Designing a minibinder against a Treponema denticola immunity protein

The target is the Immunity protein 43 domain-containing protein from Treponema denticola.

Target sequence: MVDSNNYWALFEKEGRGAPLSLSEGIMHTEFQKKNPFAPLPSDYGDWRTSVNAPVELPKQLWFVTRDRVYNFDLRFNSAGFIVSHVFLGLLQRHTSTPYVSTPVYMVNKFGDSVAKKEYYYIRFYNYTDLIDHTSSNIVYDKKGFIKKPIELHLRTDISQQVFMTDSSYFFNRLFCTDEFRKACLEASIYGVEFVEALKAGIYKP

Starting binder sequence: DVDELKERIEELREELEELLDDDDSDFQDIKAAFNQYLYNIFKFASKAKTDEEKEFKQEQFEAAEEIEREIERRIRRRR

Predicted structure:
Amino acid sequence: MVDSNNYWALFEKEGRGAPLSLSEGIMHTEFQKKNPFAPLPSDYGDWRTSVNAPVELPKQLWFVTRDRVYNFDLRFNSAGFIVSHVFLGLLQRHTSTPYVSTPVYMVNKFGDSVAKKEYYYIRFYNYTDLIDHTSSNIVYDKKGFIKKPIELHLRTDISQQVFMTDSSYFFNRLFCTDEFRKACLEASIYGVEFVEALKAGIYKP
Amino acid sequence: DVDELKERIEELREELEELLDDDDSDFQDIKAAFNQYLYNIFKFASKAKTDEEKEFKQEQFEAAEEIEREIERRIRRRR
């Protein structure tokens, strides 16, 4: 009997302290007291713009925001994810998927914390295309990029419990096994909804 | 190729703006289009070397920030 693991996509679930996106803030490498919302400099460091490649992250980061409070355990931002200490621990225990991490301080314009949790910025890297394109029902554009995954089937040989697939369509999307989903539910992971991977391209919250 | 990425970014921005102009657009379609736009900006940025390319990069990141705020305003308008 083949052990069938249903895969799940991790979607943002709105709630108090868990906005659907982190659009009210900006990621800095230091807190800029005189101009807390200073725009990003034009000569970004490699860590900001690398995609799916190993990078050395700054020793720490500041996410300066107009939001009043954060309590989520996972959100996409700046080509990576901001995760809680609890979520990071779950990653460490359940998967060996390559990533780098650094602390991020979630602060208002005065430098005061808006965080209810300890947060880390993480970047996954060296991930491959994990979509089973033959069994999936996907609409592609003229150049062969995914336009709409009507029915998404992931490969059956995925060894990691938490992973990304190398696709611009799913740039902001983590996937996981049912085992990892259950671990998240047991840990009361907040601000996340688990959607069957099959429906990840058509899910409407 | 930098020129191909620039063209792709411009195409994705037009598609995204069309989705945002249509009040009936599906939120997940808007988010997917934004993801693809942002992904390609990051790919372009990692390769941008000339002053013109760096200026295009900066313009697109600024546009992406404004678009993200527009998406958030659209979410908040639900009734």

Every structure and every statement about binding here comes from computation, not measurement.

What does R8F+K57H do to the starting design, our first template? Predicted affinity is lower. Phe8 still rests against the target's Phe145 but cannot form the salt bridge that Arg8 makes with target Asp141. His57 gives up a hydrogen bond to the backbone of target Ser42 and lies against Thr49 instead. Either lost polar contact could be responsible.

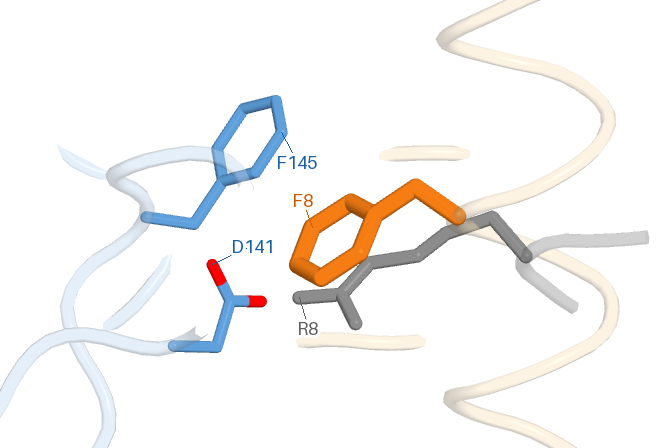
R8F beside target Asp141 and Phe145, with the old side chain gray, the new one orange and target residues blue. Only one of the repeated predictions is pictured each time, with dashes for its possible hydrogen bonds; the text follows the consensus of the predictions, so the two can differ.

How does A32G fare? It is predicted to strengthen binding and becomes the template. Ala32, in the binder's second helix, packs against target Tyr169, which glycine only grazes. Meanwhile, binder Gln28 gains contact with target Ile202, and binder Gln36 hydrogen-bonds to target Ser168. Removing the methyl group may let the helix settle more comfortably.

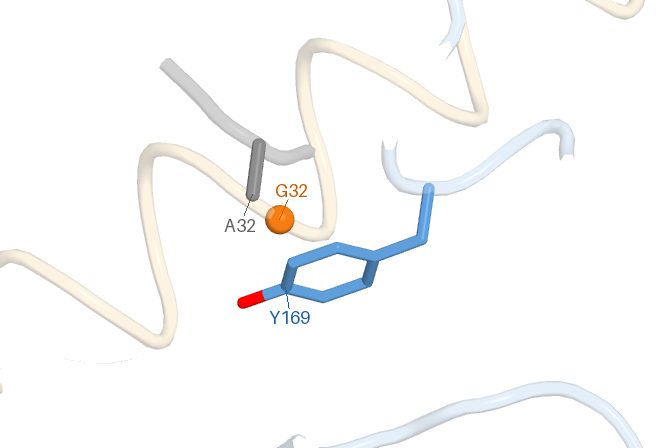
A32G beside target Tyr169.

What about D3E+F42V? The calculation disfavors this mutant. Binder position 3 makes no lasting target contact with either side chain. Phe42 covers the target's Thr49, Val51, Ser78, Ala79 and Phe171, whereas the smaller valine misses Ser78 and Ala79. The hydrogen bond from binder Gln36 to target Ser168 also disappears.

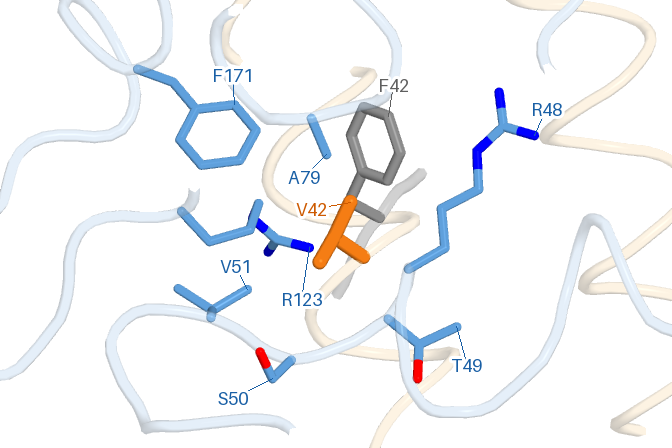
F42V among target residues including Thr49, Val51, Ala79 and Phe171.

What happens with F42V alone? It is a poorer predicted binder than the template. The same packing and the same Gln36 hydrogen bond are lost, so valine is enough to cause a setback, probably by covering less of this partly hydrophobic patch.

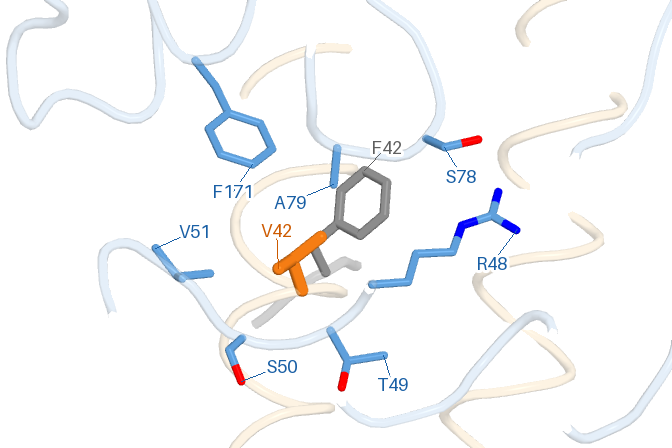
F42V near target Thr49, Val51, Ser78, Ala79 and Phe171.

How does K31Q+F42V compare? Predicted affinity is higher, and both mutations enter the template. Val42 now contacts target Thr49, Ser50 and Val51, and binder Asn35 regains its packing against target Asn172. Since F42V alone is disfavored, K31Q appears to make the difference, at least alongside valine. Lys31 and Gln31 both merely brush target Asn172, so their direct contacts do not explain why.

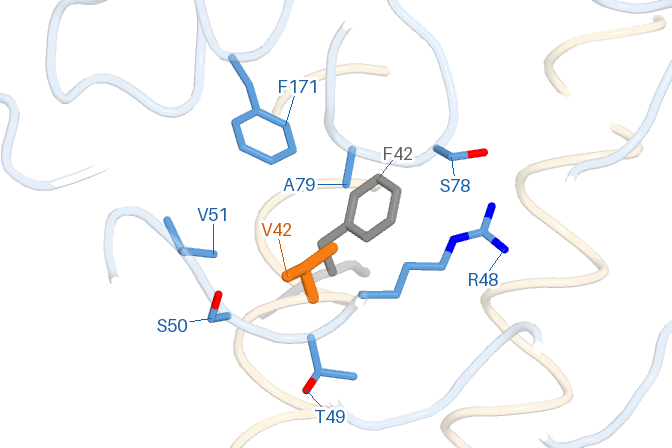
F42V near target Thr49, Ser50, Val51 and Phe171.

What is the effect of Q28I+G32Y? It is predicted to weaken binding greatly. Ile28 packs against target Ile202 and Tyr203 but lacks Gln28's hydrogen bonds involving the backbone at target Tyr169 and Tyr203. Tyr32 adds contacts with target Tyr169, Phe170 and Ala200, yet binder Asp26 loses its salt bridge to target Lys148. A large ring may displace the helix where glycine lets it fit, although the two mutations cannot be separated.

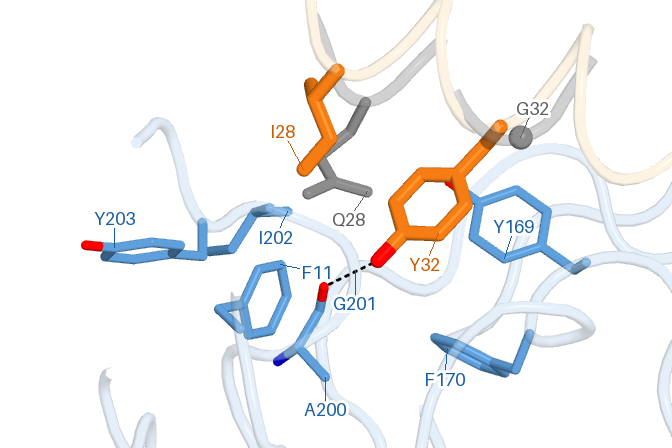
Q28I+G32Y with target residues including Tyr169, Phe170, Ala200, Ile202 and Tyr203.

How does the calculation treat S46G+E65Q? It favors the pair, which is carried forward. Binder position 46 hardly contacts target Thr49 before or after. In the third helix, Glu65 hydrogen-bonds to target Tyr44 and forms a salt bridge with Arg48, while neutral Gln65 bonds instead to the backbone of target Ser23 and Gly25. Binder Val42 also gains packing against target Ala79 and Phe171. The amide plausibly suits that exposed backbone, but neither mutation is tested alone.

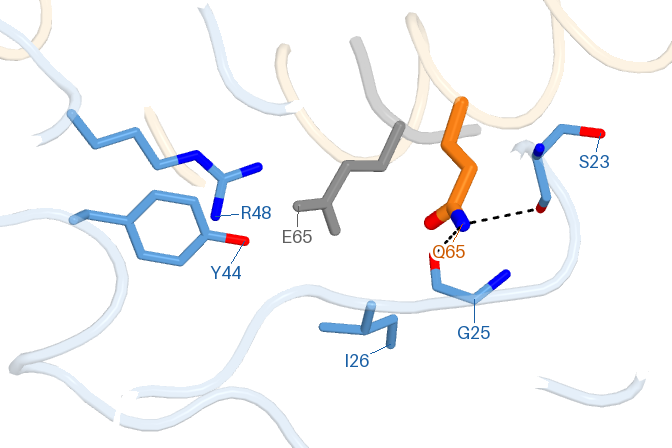
E65Q with target Ser23, Gly25, Tyr44 and Arg48.

Does A45G+Q58E change the picture? Predicted affinity is about the same, and the template stays. Gly45 loses most of alanine's contact with target Thr49, while Glu58 lies against target Tyr44 as Gln58 does. A new backbone hydrogen bond between binder Gly46 and target Thr49 may offset the lost packing.

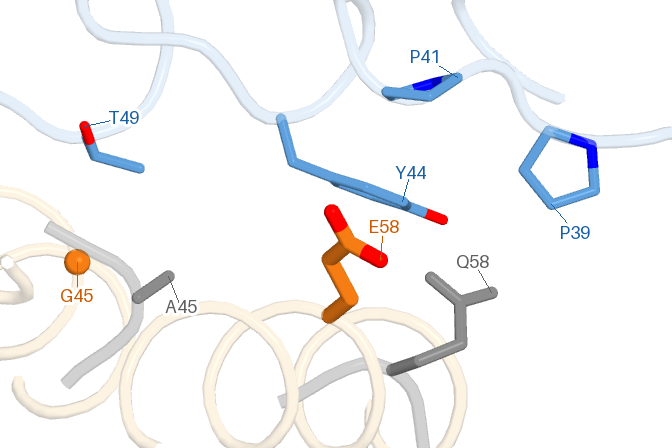
A45G+Q58E near target Tyr44 and Thr49.

What does D51E do? The calculation shows no clear preference. Neither acidic side chain at this position in the binder's third helix holds a contact with the target, so the extra length seems immaterial.

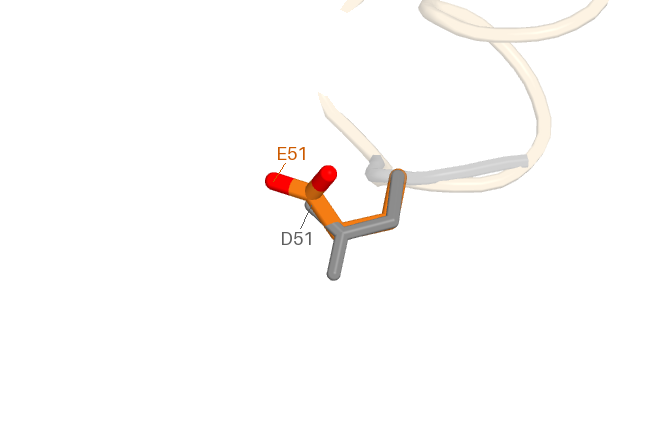
D51E, with no target residue close enough to be drawn.

And L38D+Q58E? Predicted binding is essentially unchanged. Leu38 packs against target Phe76 and Phe171, Asp38 keeps only Phe171, and Glu58 drifts from target Tyr44. An acid beside aromatic rings would normally be costly, and the contacts do not reveal why it is tolerated.

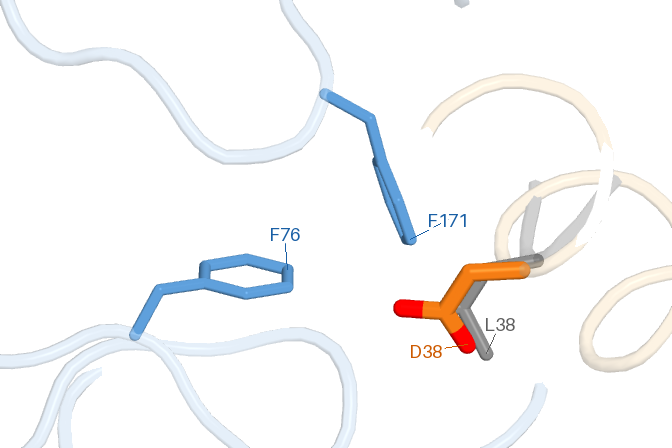
L38D beside target Phe76 and Phe171.

How does R8E+Q31Y perform? It is a poorer predicted binder. Glu8 trades arginine's contacts with target Asp141 and Phe145 for a salt bridge to Lys143. Tyr31 packs against target Tyr169 and hydrogen-bonds to Asn172 and Arg173, but binder Gln28 loses its backbone hydrogen bond with Tyr169. The new contacts may not make up for those they replace, though either mutation could be at fault.

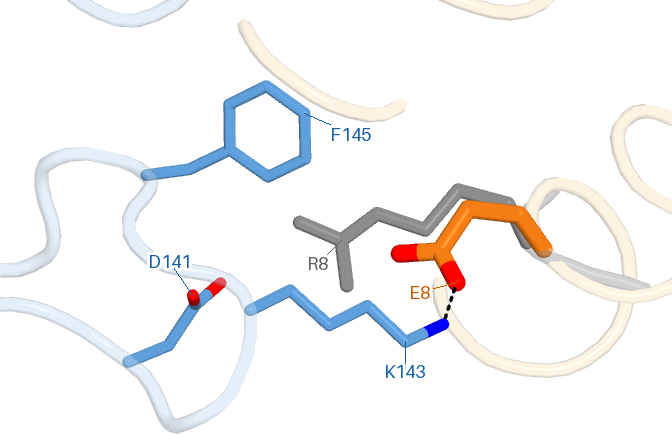
R8E with target Asp141, Lys143 and Phe145.

What about Q58E by itself? Predicted affinity holds level. Gln58's packing against target Tyr44 is lost, which suggests that this contact contributes little.

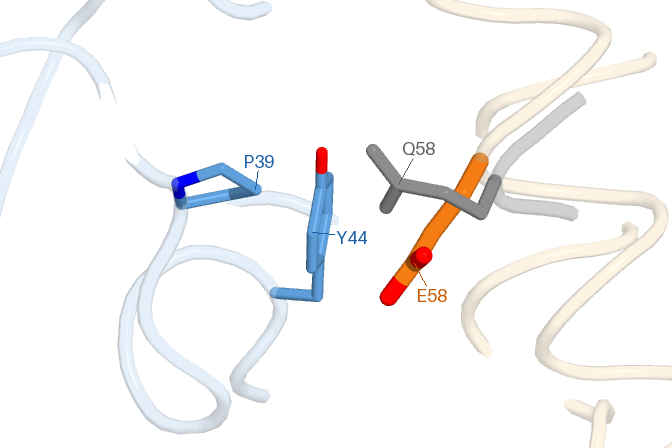
Q58E near target Pro39 and Tyr44.

Does R79K matter? The mutant and the template are comparable predicted binders. At the binder's C-terminus, lysine preserves arginine's salt bridge with target Glu14, so either positive side chain appears to serve.

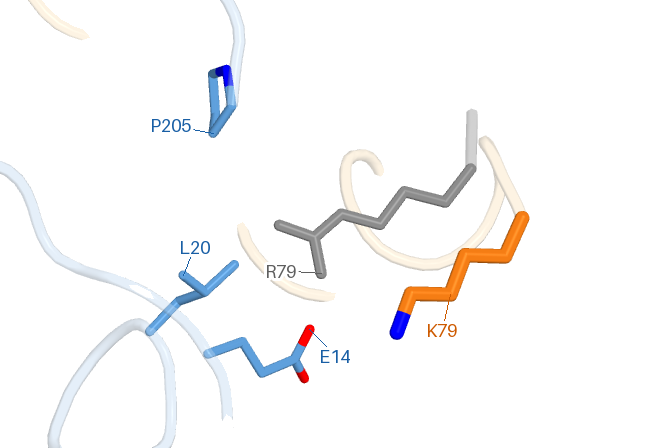
R79K near target Glu14, Leu20 and Pro205.

What follows from I75T? Predicted binding hardly moves. Ile75 packs against target Leu20, and the smaller, more polar threonine scarcely reaches it. This hydrophobic contact near the end of the third helix seems dispensable.

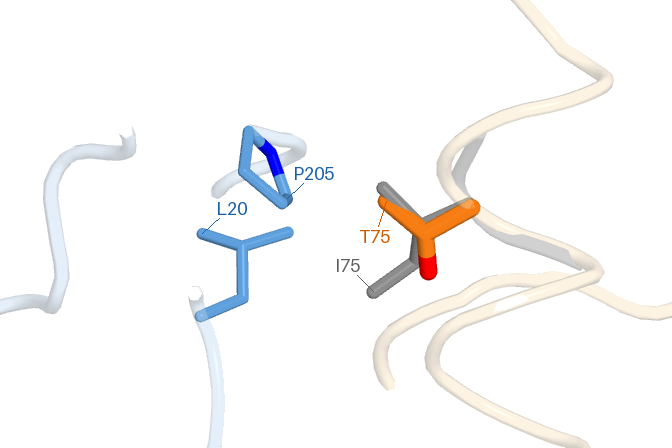
I75T near target Leu20 and Pro205.

How does Q58F+I75T turn out? The calculation rates it about equal to the template. Phe58 only skims target Tyr44, making less contact than glutamine despite its ring, while Thr75 here keeps the packing against target Leu20. Both positions appear tolerant.

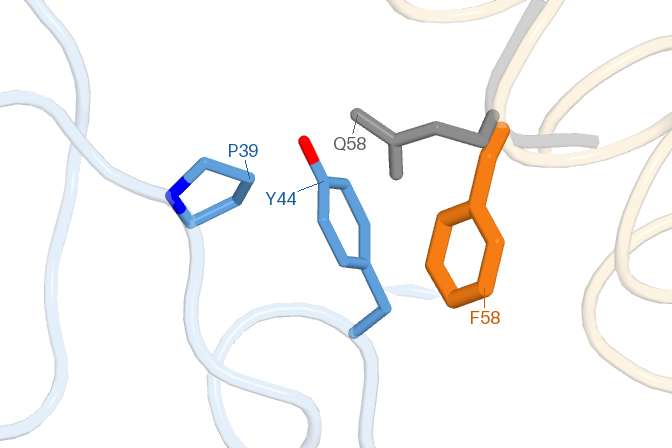
Q58F near target Pro39 and Tyr44.

What does D29E+N35R bring? Predicted affinity is lower. The longer Glu29 loses Asp29's salt bridge with target Lys148. Arg35 keeps Asn35's contacts with target Tyr169 but drops the hydrogen bond to Asn172 and places a positive charge near target Arg173. The lost bonds and the likely repulsion could each contribute.

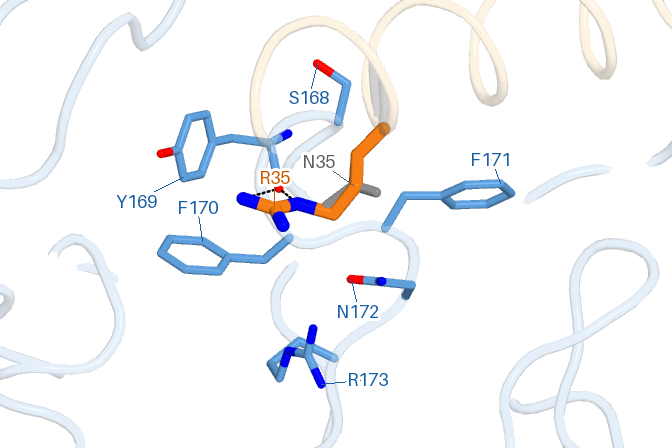
N35R with target residues including Tyr169, Asn172 and Arg173.

The best design overall carries K31Q+A32G+F42V+S46G+E65Q. It is a far better predicted binder than the starting design, and its interface is modelled with confidence.

Final binder sequence: DVDELKERIEELREELEELLDDDDSDFQDIQGAFNQYLYNIVKFAGKAKTDEEKEFKQEQFEAAQEIEREIERRIRRRR

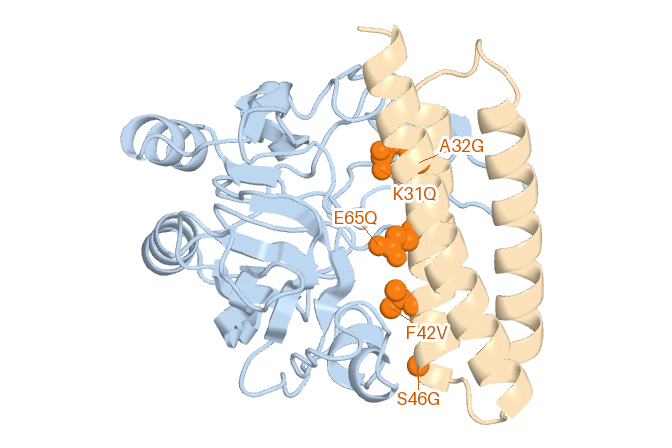
The final complex, with the target pale blue, the binder pale orange and the side chains that differ from the start as orange spheres.

The predictions favor a binder whose second helix fits closely along the target's Ser168 to Asn172 loop. Glycine is preferred at binder position 32, with neutral amides at 28, 31, 35 and 36, of which Gln28, Asn35 and Gln36 form hydrogen bonds. Binder Tyr39 and a hydrophobic residue at 42 cover target Val51 and Phe171, although valine at 42 is favored only together with Gln31.

Around this core, the favored design pairs binder Arg8 with target Asp141, binder Asp26 and Asp29 with target Lys148, and a positive residue at 79 with target Glu14. Binder Gln65, favored together with Gly46, bonds to the target backbone at Ser23 and Gly25. Binder positions 38, 45, 51, 58 and 75 tolerate the substitutions tried. Judging from mutants with paired changes, the predictions argue against replacing the binder's Arg8, Gln28 or Asp29, putting bulky rings at 31 or 32, and bringing a positive charge close to target Arg173.